Editing a minibinder against the flagellar protein FliT

The target is the flagellar protein FliT from Donghicola, or possibly one domain of it.

Target sequence: MSSDLVRHMTSAQSLERLADIARRLEKAASAGALEEVARLDHELRCAALAVVGTIPQGEAPLVEQLESVRDALRAVEVAISSVKVQQKQLKQKIDQSRRLRLAYKRKD

Starting binder, 80 residues: SESDRAAELLAEILRTRYRLEREHPLPSSEEIKEKLRRLLRQFKRRKRSGRLTPEQFEVIVEGAKEGAGPDKEEVERIAQ

The two are predicted to dock like this:
Amino acid sequence: MSSDLVRHMTSAQSLERLADIARRLEKAASAGALEEVARLDHELRCAALAVVGTIPQGEAPLVEQLESVRDALRAVEVAISSVKVQQKQLKQKIDQSRRLRLAYKRKD
Amino acid sequence: SESDRAAELLAEILRTRYRLEREHPLPSSEEIKEKLRRLLRQFKRRKRSGRLTPEQFEVIVEGAKEGAGPDKEEVERIAQ
């Protein structure tokens, strides 16, 4: 394998990894898996920077590659917002359930 | 042009990346900030070498400044 082929595979591997992390992040956010969302958020931000960091050194980037990076970063924002809403809703439900149980116990 | 479209996408990418770092910092925030500084320096080098026009570089820098918000002074310092 030539060094040119290895360079192309690394670039393709980076985009494939970015897409995979974004899919896993969306899944974790939907499931409310807060620790996994935090891990995948960090991983995705680092992967996105790695892809963009190769652009100034290589051939002119394809618009499609840049659109993929942009979309992945927007997915991070959506996932973070979704998790924050879920956390707020869960906390409100827990607090409400706890208050109802305390009120019921006092009546007894 | 395709080059102008790429510069606009890079501006959006940096705007979003700086905004994420400002609003939702991670525990490794300083390492990420240093990677962003290196990336801006790389685009500055492309401008100096003629691989990026001054107008395209300014579009990219304005994206980063918008995302950085109150912290845009660091972006300005790197870009000068």

Every structure and every effect on binding here is computed by a prediction model, not measured.

1. What does the double edit I13->M/L26->K do? On the binder's first helix, I13 sits against the target's L66, V69, R70 and L73, while L26, in the following loop, rests on the target's D41, H42 and R45. By the model, the variant is far less likely to bind, so the starting design remains the reference. No reliable placement emerges. Methionine may fit the hydrophobic patch poorly, or lysine may be repelled by the target's R45, but the two effects cannot be separated.

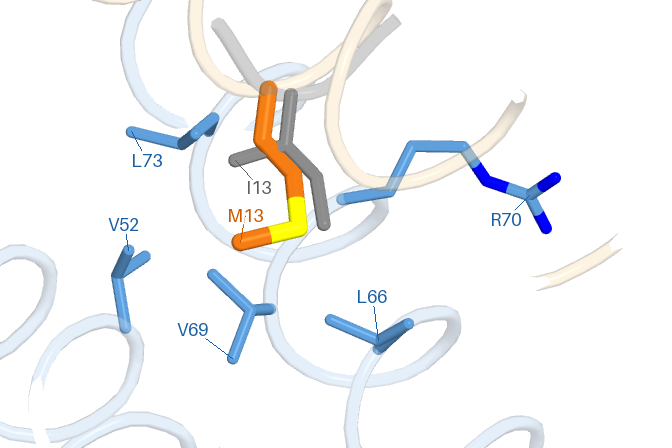
I13->M beside the target's V52, L66, V69, R70 and L73, with the old side chain gray, the new one orange and target residues blue. The close-ups each come from a single predicted structure, whose polar contacts are dashed; only those that persist from model to model count as bonds in the text.

2. How does S28->D fare? This serine in the binder's loop makes a hydrogen bond to the target's H42. The edit is superior by the score and becomes part of the reference. Aspartate keeps the hydrogen bond and also lies against the histidine, so its larger, negatively charged side chain is probably a better partner for that ring.

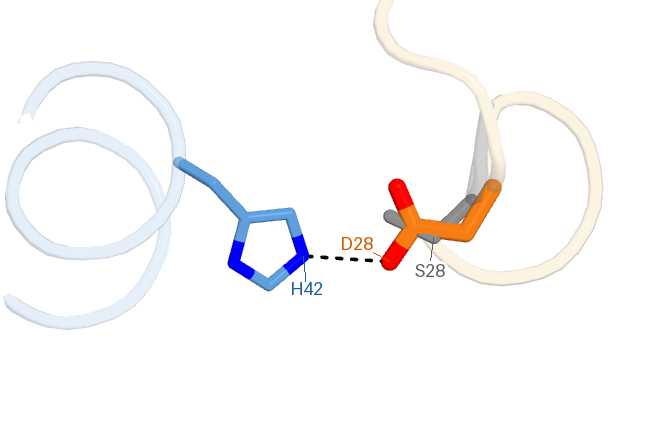
S28->D next to the target's H42.

3. What happens with E21->F? The binder's E21, on the first helix, forms a salt bridge with the target's R45. The model rates this variant less likely to bind than the reference, and the edit is dropped. Phenylalanine only grazes R45. Losing the charge pair is the likely cost, and a new bridge from the binder's E12 to the target's R70 does not make up for it.

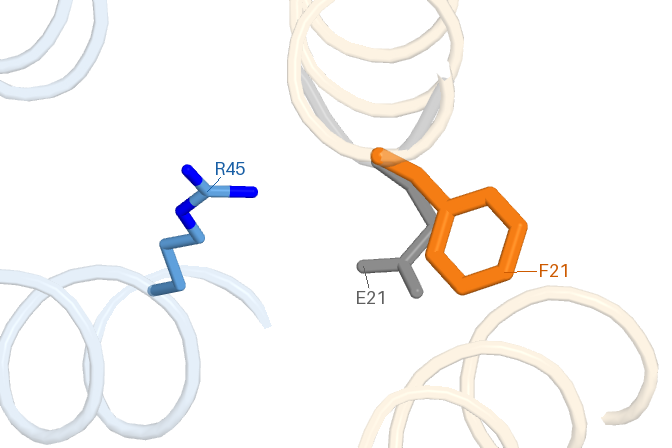
E21->F beside the target's R45.

4. Does L39->M change anything? L39, on the binder's second helix, leans on the target's V52. The score is essentially level, so the reference keeps leucine. Methionine reaches the target's L49 as well as V52, but one greasy side chain seems to serve about as well as the other here.

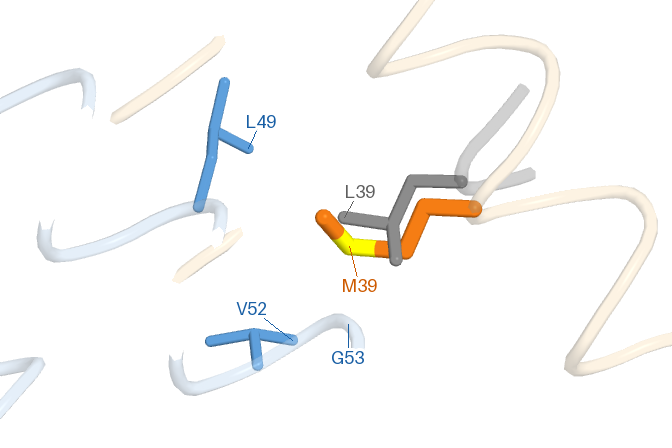
L39->M with the target's L49, V52 and G53.

5. What comes of L9->K? The binder's L9 lies against L66, E67 and R70 on a target helix. Lysine is far inferior by the score and is discarded. The model cannot settle on a bound arrangement. Although the target's E67 offers an opposite charge, the site probably needs leucine's compact hydrophobic shape over L66, and R70 may repel a lysine.

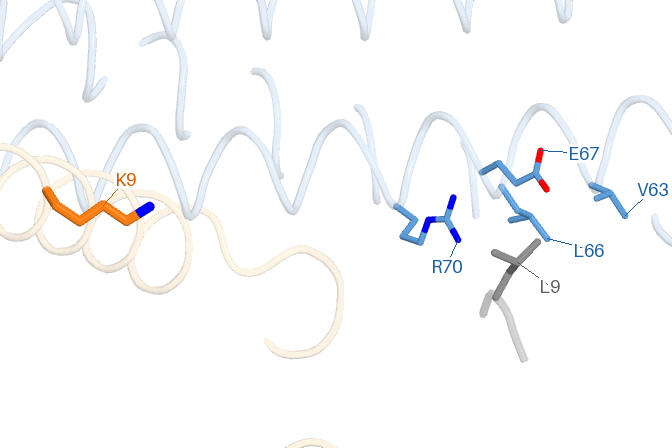
L9->K, laid onto the reference's pose, with the target's V63, L66, E67 and R70.

6. What about E21->P? This again replaces the binder glutamate that pairs with the target's R45. Binding becomes far less likely, by the model, and the reference stands. There is no dependable complex to inspect. Proline removes the charge and also lacks the backbone hydrogen that a helix uses for bonding, so it may distort the end of the first helix too.

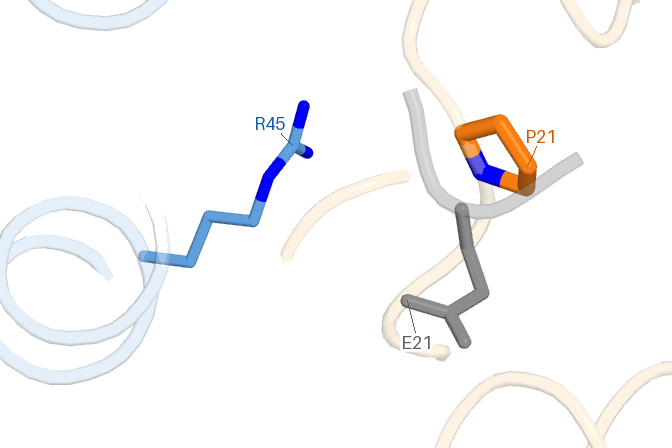
E21->P near the target's R45.

7. How does the interface respond to H24->W? In the binder's loop, H24 makes a backbone hydrogen bond with the target's R45 and touches its I80 and K84. The result is far inferior by the score, so histidine stays. Tryptophan just brushes K84, and the binder shifts: its L20 loses hold of R45 and its T16 leaves the target's E77. The larger ring probably cannot fit where histidine does.

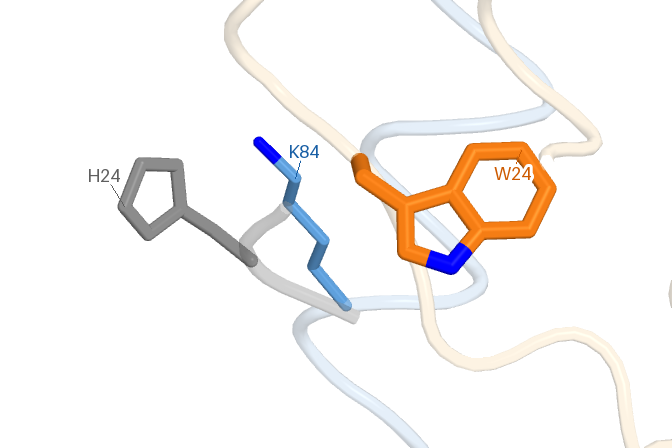
H24->W near the target's K84, with the old binder laid onto the new pose.

8. Where does E21->W lead? The glutamate being replaced is still the binder's salt bridge to the target's R45. By the model, this design is less likely to bind, and it is set aside. Tryptophan hardly meets R45, and the binder's D28 loses its hydrogen bond to the target's H42. Three uncharged replacements have now done worse, which suggests that the negative charge matters.

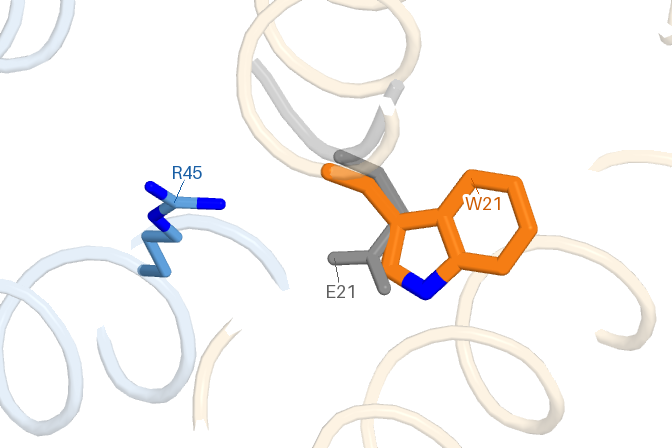
E21->W alongside the target's R45.

9. What is the effect of A6->I/L20->D? The binder's A6 only skims the target's V63 and L66, while its L20 contacts the target's R45, V76 and E77 and has a backbone hydrogen bond with R45. The pair scores about the same as the reference and is not adopted. Isoleucine settles against the target's L62, V63 and L66, whereas aspartate finds no lasting partner and several nearby contacts disappear. A gain at one site may offset a loss at the other, though neither edit is tested alone.

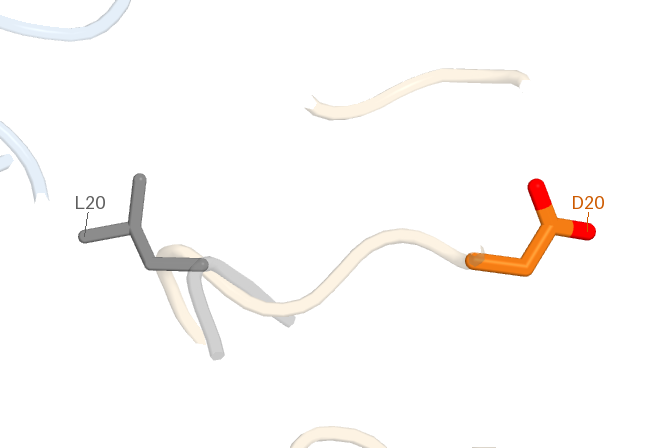
L20->D, with the old binder laid onto the new pose and no target residue close enough to draw.

10. Does F43->M make a difference? F43, on the binder's second helix, touches the target's V52. The model finds the variant about as likely to bind, leaving the reference unchanged. Methionine has no consistent contact, while the binder's R46 gains hydrogen bonds to the target's backbone at P56 and E59. The aromatic ring appears to be dispensable.

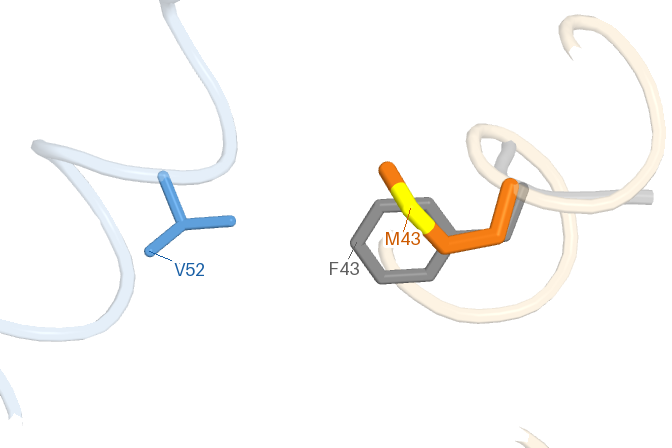
F43->M with the target's V52.

11. What follows from I13->G? In the reference, the binder's I13 nestles among the target's V52, L66, V69, R70 and L73. By the score, glycine is far inferior, and isoleucine is retained. The prediction gives no trustworthy pose. Removing the side chain probably leaves a hole in the hydrophobic contact, and glycine also tends to destabilize helices.

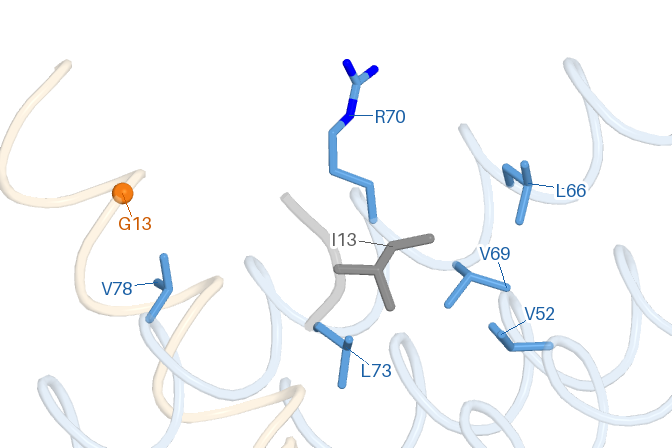
I13->G, laid onto the reference's pose, with the target's V52, L66, V69, R70, L73 and V78.

12. How does L9->F/R46->Y turn out? The binder's L9 contacts the target's L66, E67 and R70, and its R46 touches Q57 in a target loop. This combination is far less likely to bind, by the model, and is not kept. Phenylalanine retains leucine's partners and adds the target's V63, while tyrosine rests on the target's P56. These contacts do not explain the drop, and neither edit can be singled out.

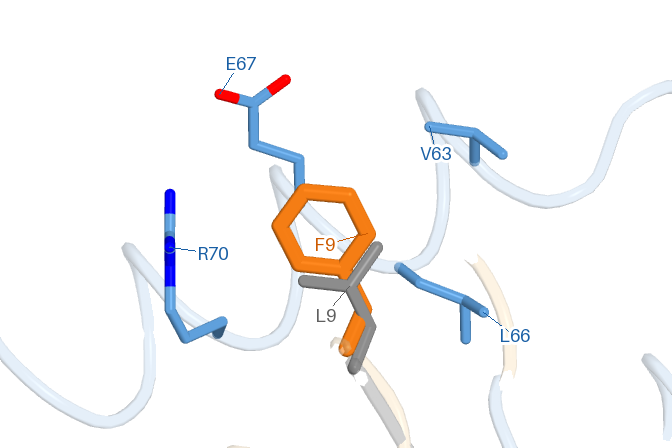
L9->F among the target's V63, L66, E67 and R70.

13. What does L20->M/I32->V bring? The binder's L20 lies across the target's R45, V76 and E77, and its I32 makes only glancing contact with the target's H42. The variant is inferior by the score, so the reference holds. Methionine keeps R45 and E77 but loses V76, and valine scarcely reaches the target's L49. The missing hydrophobic contact with V76 could be responsible, as could the smaller side chain at binder position 32.

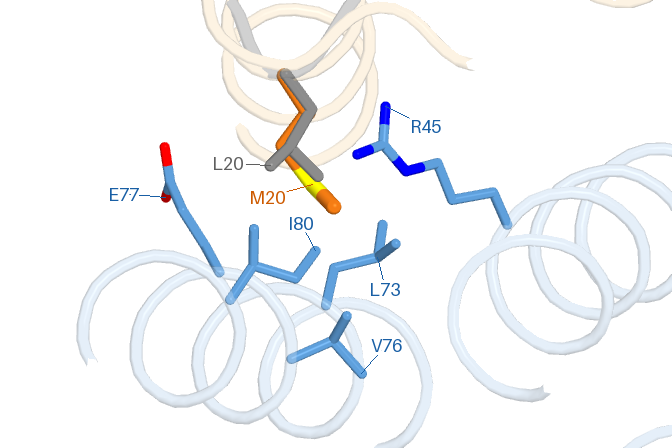
L20->M with the target's R45, L73, V76, E77 and I80.

14. And L20->Y/L39->T? These binder leucines meet different parts of the target: R45, V76 and E77 for the first, V52 for the second. The model judges the pair less likely to bind, and both leucines stay. Tyrosine loses V76 and the backbone hydrogen bond with R45, while threonine only grazes the target's L49 and V52. Poorer hydrophobic packing at either site is a plausible cause.

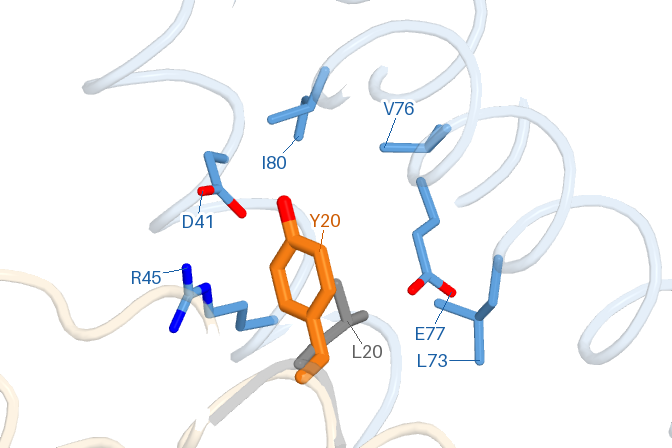
L20->Y with the target's D41, R45, L73, V76, E77 and I80.

15. What results from T16->R/F43->L? The binder's T16 sits against the target's L73 and E77, and its F43 against the target's V52. This design is superior by the score and becomes the reference, carrying both edits forward. Arginine keeps threonine's contacts and forms a salt bridge with E77, despite the target's positive R74 nearby, while leucine makes no stable contact. The binder's R19 gives up its own bridge to E77, and its E12 gains one to the target's R70. The rearranged charge pairs are a likely explanation, but the edits are not tested separately.

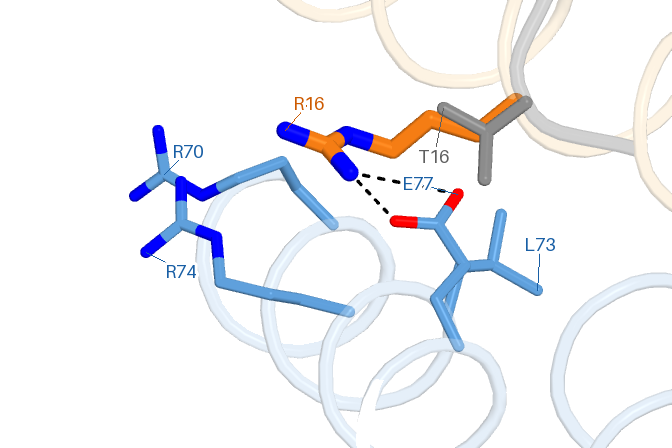
T16->R with the target's R70, L73, R74 and E77.

16. How does L20->K/R46->S compare? The binder's L20 still touches the target's R45, V76 and E77, and its R46 now rests on the target's P56. By the model, binding is far less likely, so neither edit is kept. No convincing complex is predicted. Lysine might be repelled by the target's R45 or the binder's own R16, though the serine could also contribute.

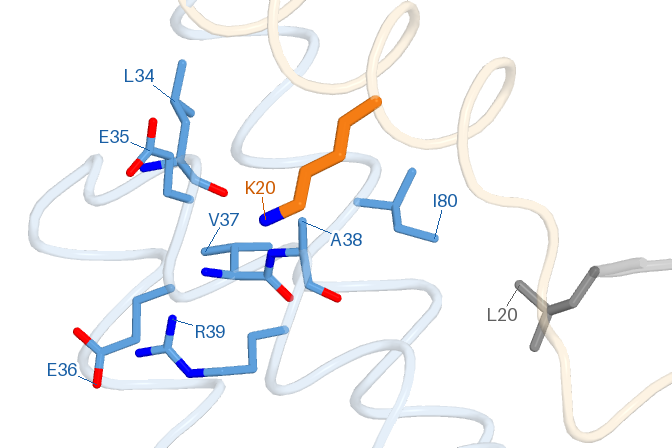
L20->K, laid onto the reference's pose, with the target's L34, E35, E36, V37, A38, R39 and I80.

17. What does R17->L do? The binder's R17 touches the target's L73 and R45, with its positive charge close to that of R45. The edit makes the design more likely to bind, by the model, and joins the reference. Leucine keeps both contacts and adds the target's L49. Elsewhere, the binder's I13 gains the target's V52 and L73, and its H24 forms a hydrogen bond to the target's K84, although its L20 slips off R45. Leucine probably helps by removing a repulsion while extending the hydrophobic surface.

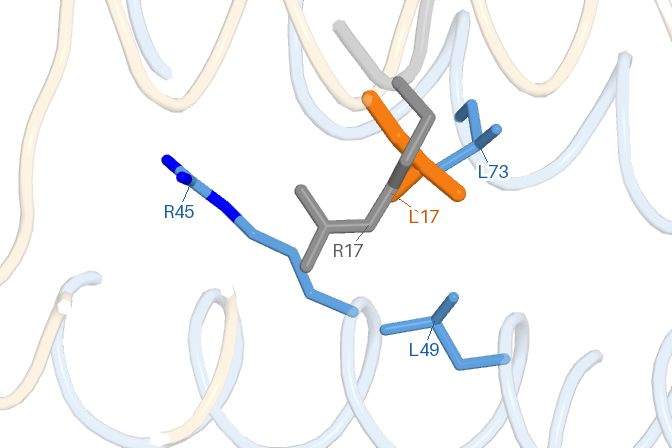
R17->L with the target's R45, L49 and L73.

The best design overall is the one from round 17, which carries T16->R/R17->L/S28->D/F43->L. By the model, it is far more likely to bind than the starting design, and its interface is predicted with confidence.

Final sequence: SESDRAAELLAEILRRLYRLEREHPLPDSEEIKEKLRRLLRQLKRRKRSGRLTPEQFEVIVEGAKEGAGPDKEEVERIAQ

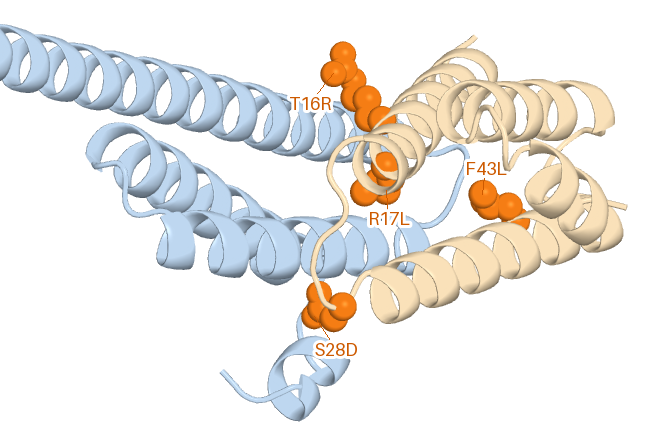
The whole final complex, with the target pale blue, the binder pale orange and side chains that differ from the start as orange spheres.

The predictions favor a binder that lays an aliphatic stripe along the target's L49, V52, L66, V69 and L73. The binder's L9, I13 and L17 form its core, supported by L10, L36 and L39. Leucine at binder position 20 reaches the target's V76 and is the safest choice there, although every replacement comes with a second edit. Binder position 43 is tolerant, and position 39 accepts methionine.

Around that stripe, the model prefers matched polar partners: glutamate at binder position 21 for the target's R45, aspartate at 28 for its H42, histidine at 24 beside its I80 and K84, and probably arginine at 16 for its E77.

On the binder, the predictions argue against lysine at 9, glycine at 13, aromatics or proline at 21, tryptophan at 24, and a positive charge facing the target's R45. Extra contacts alone do not reliably raise predicted binding, so side chains are best chosen to match both the shape and the charge of the surface they face.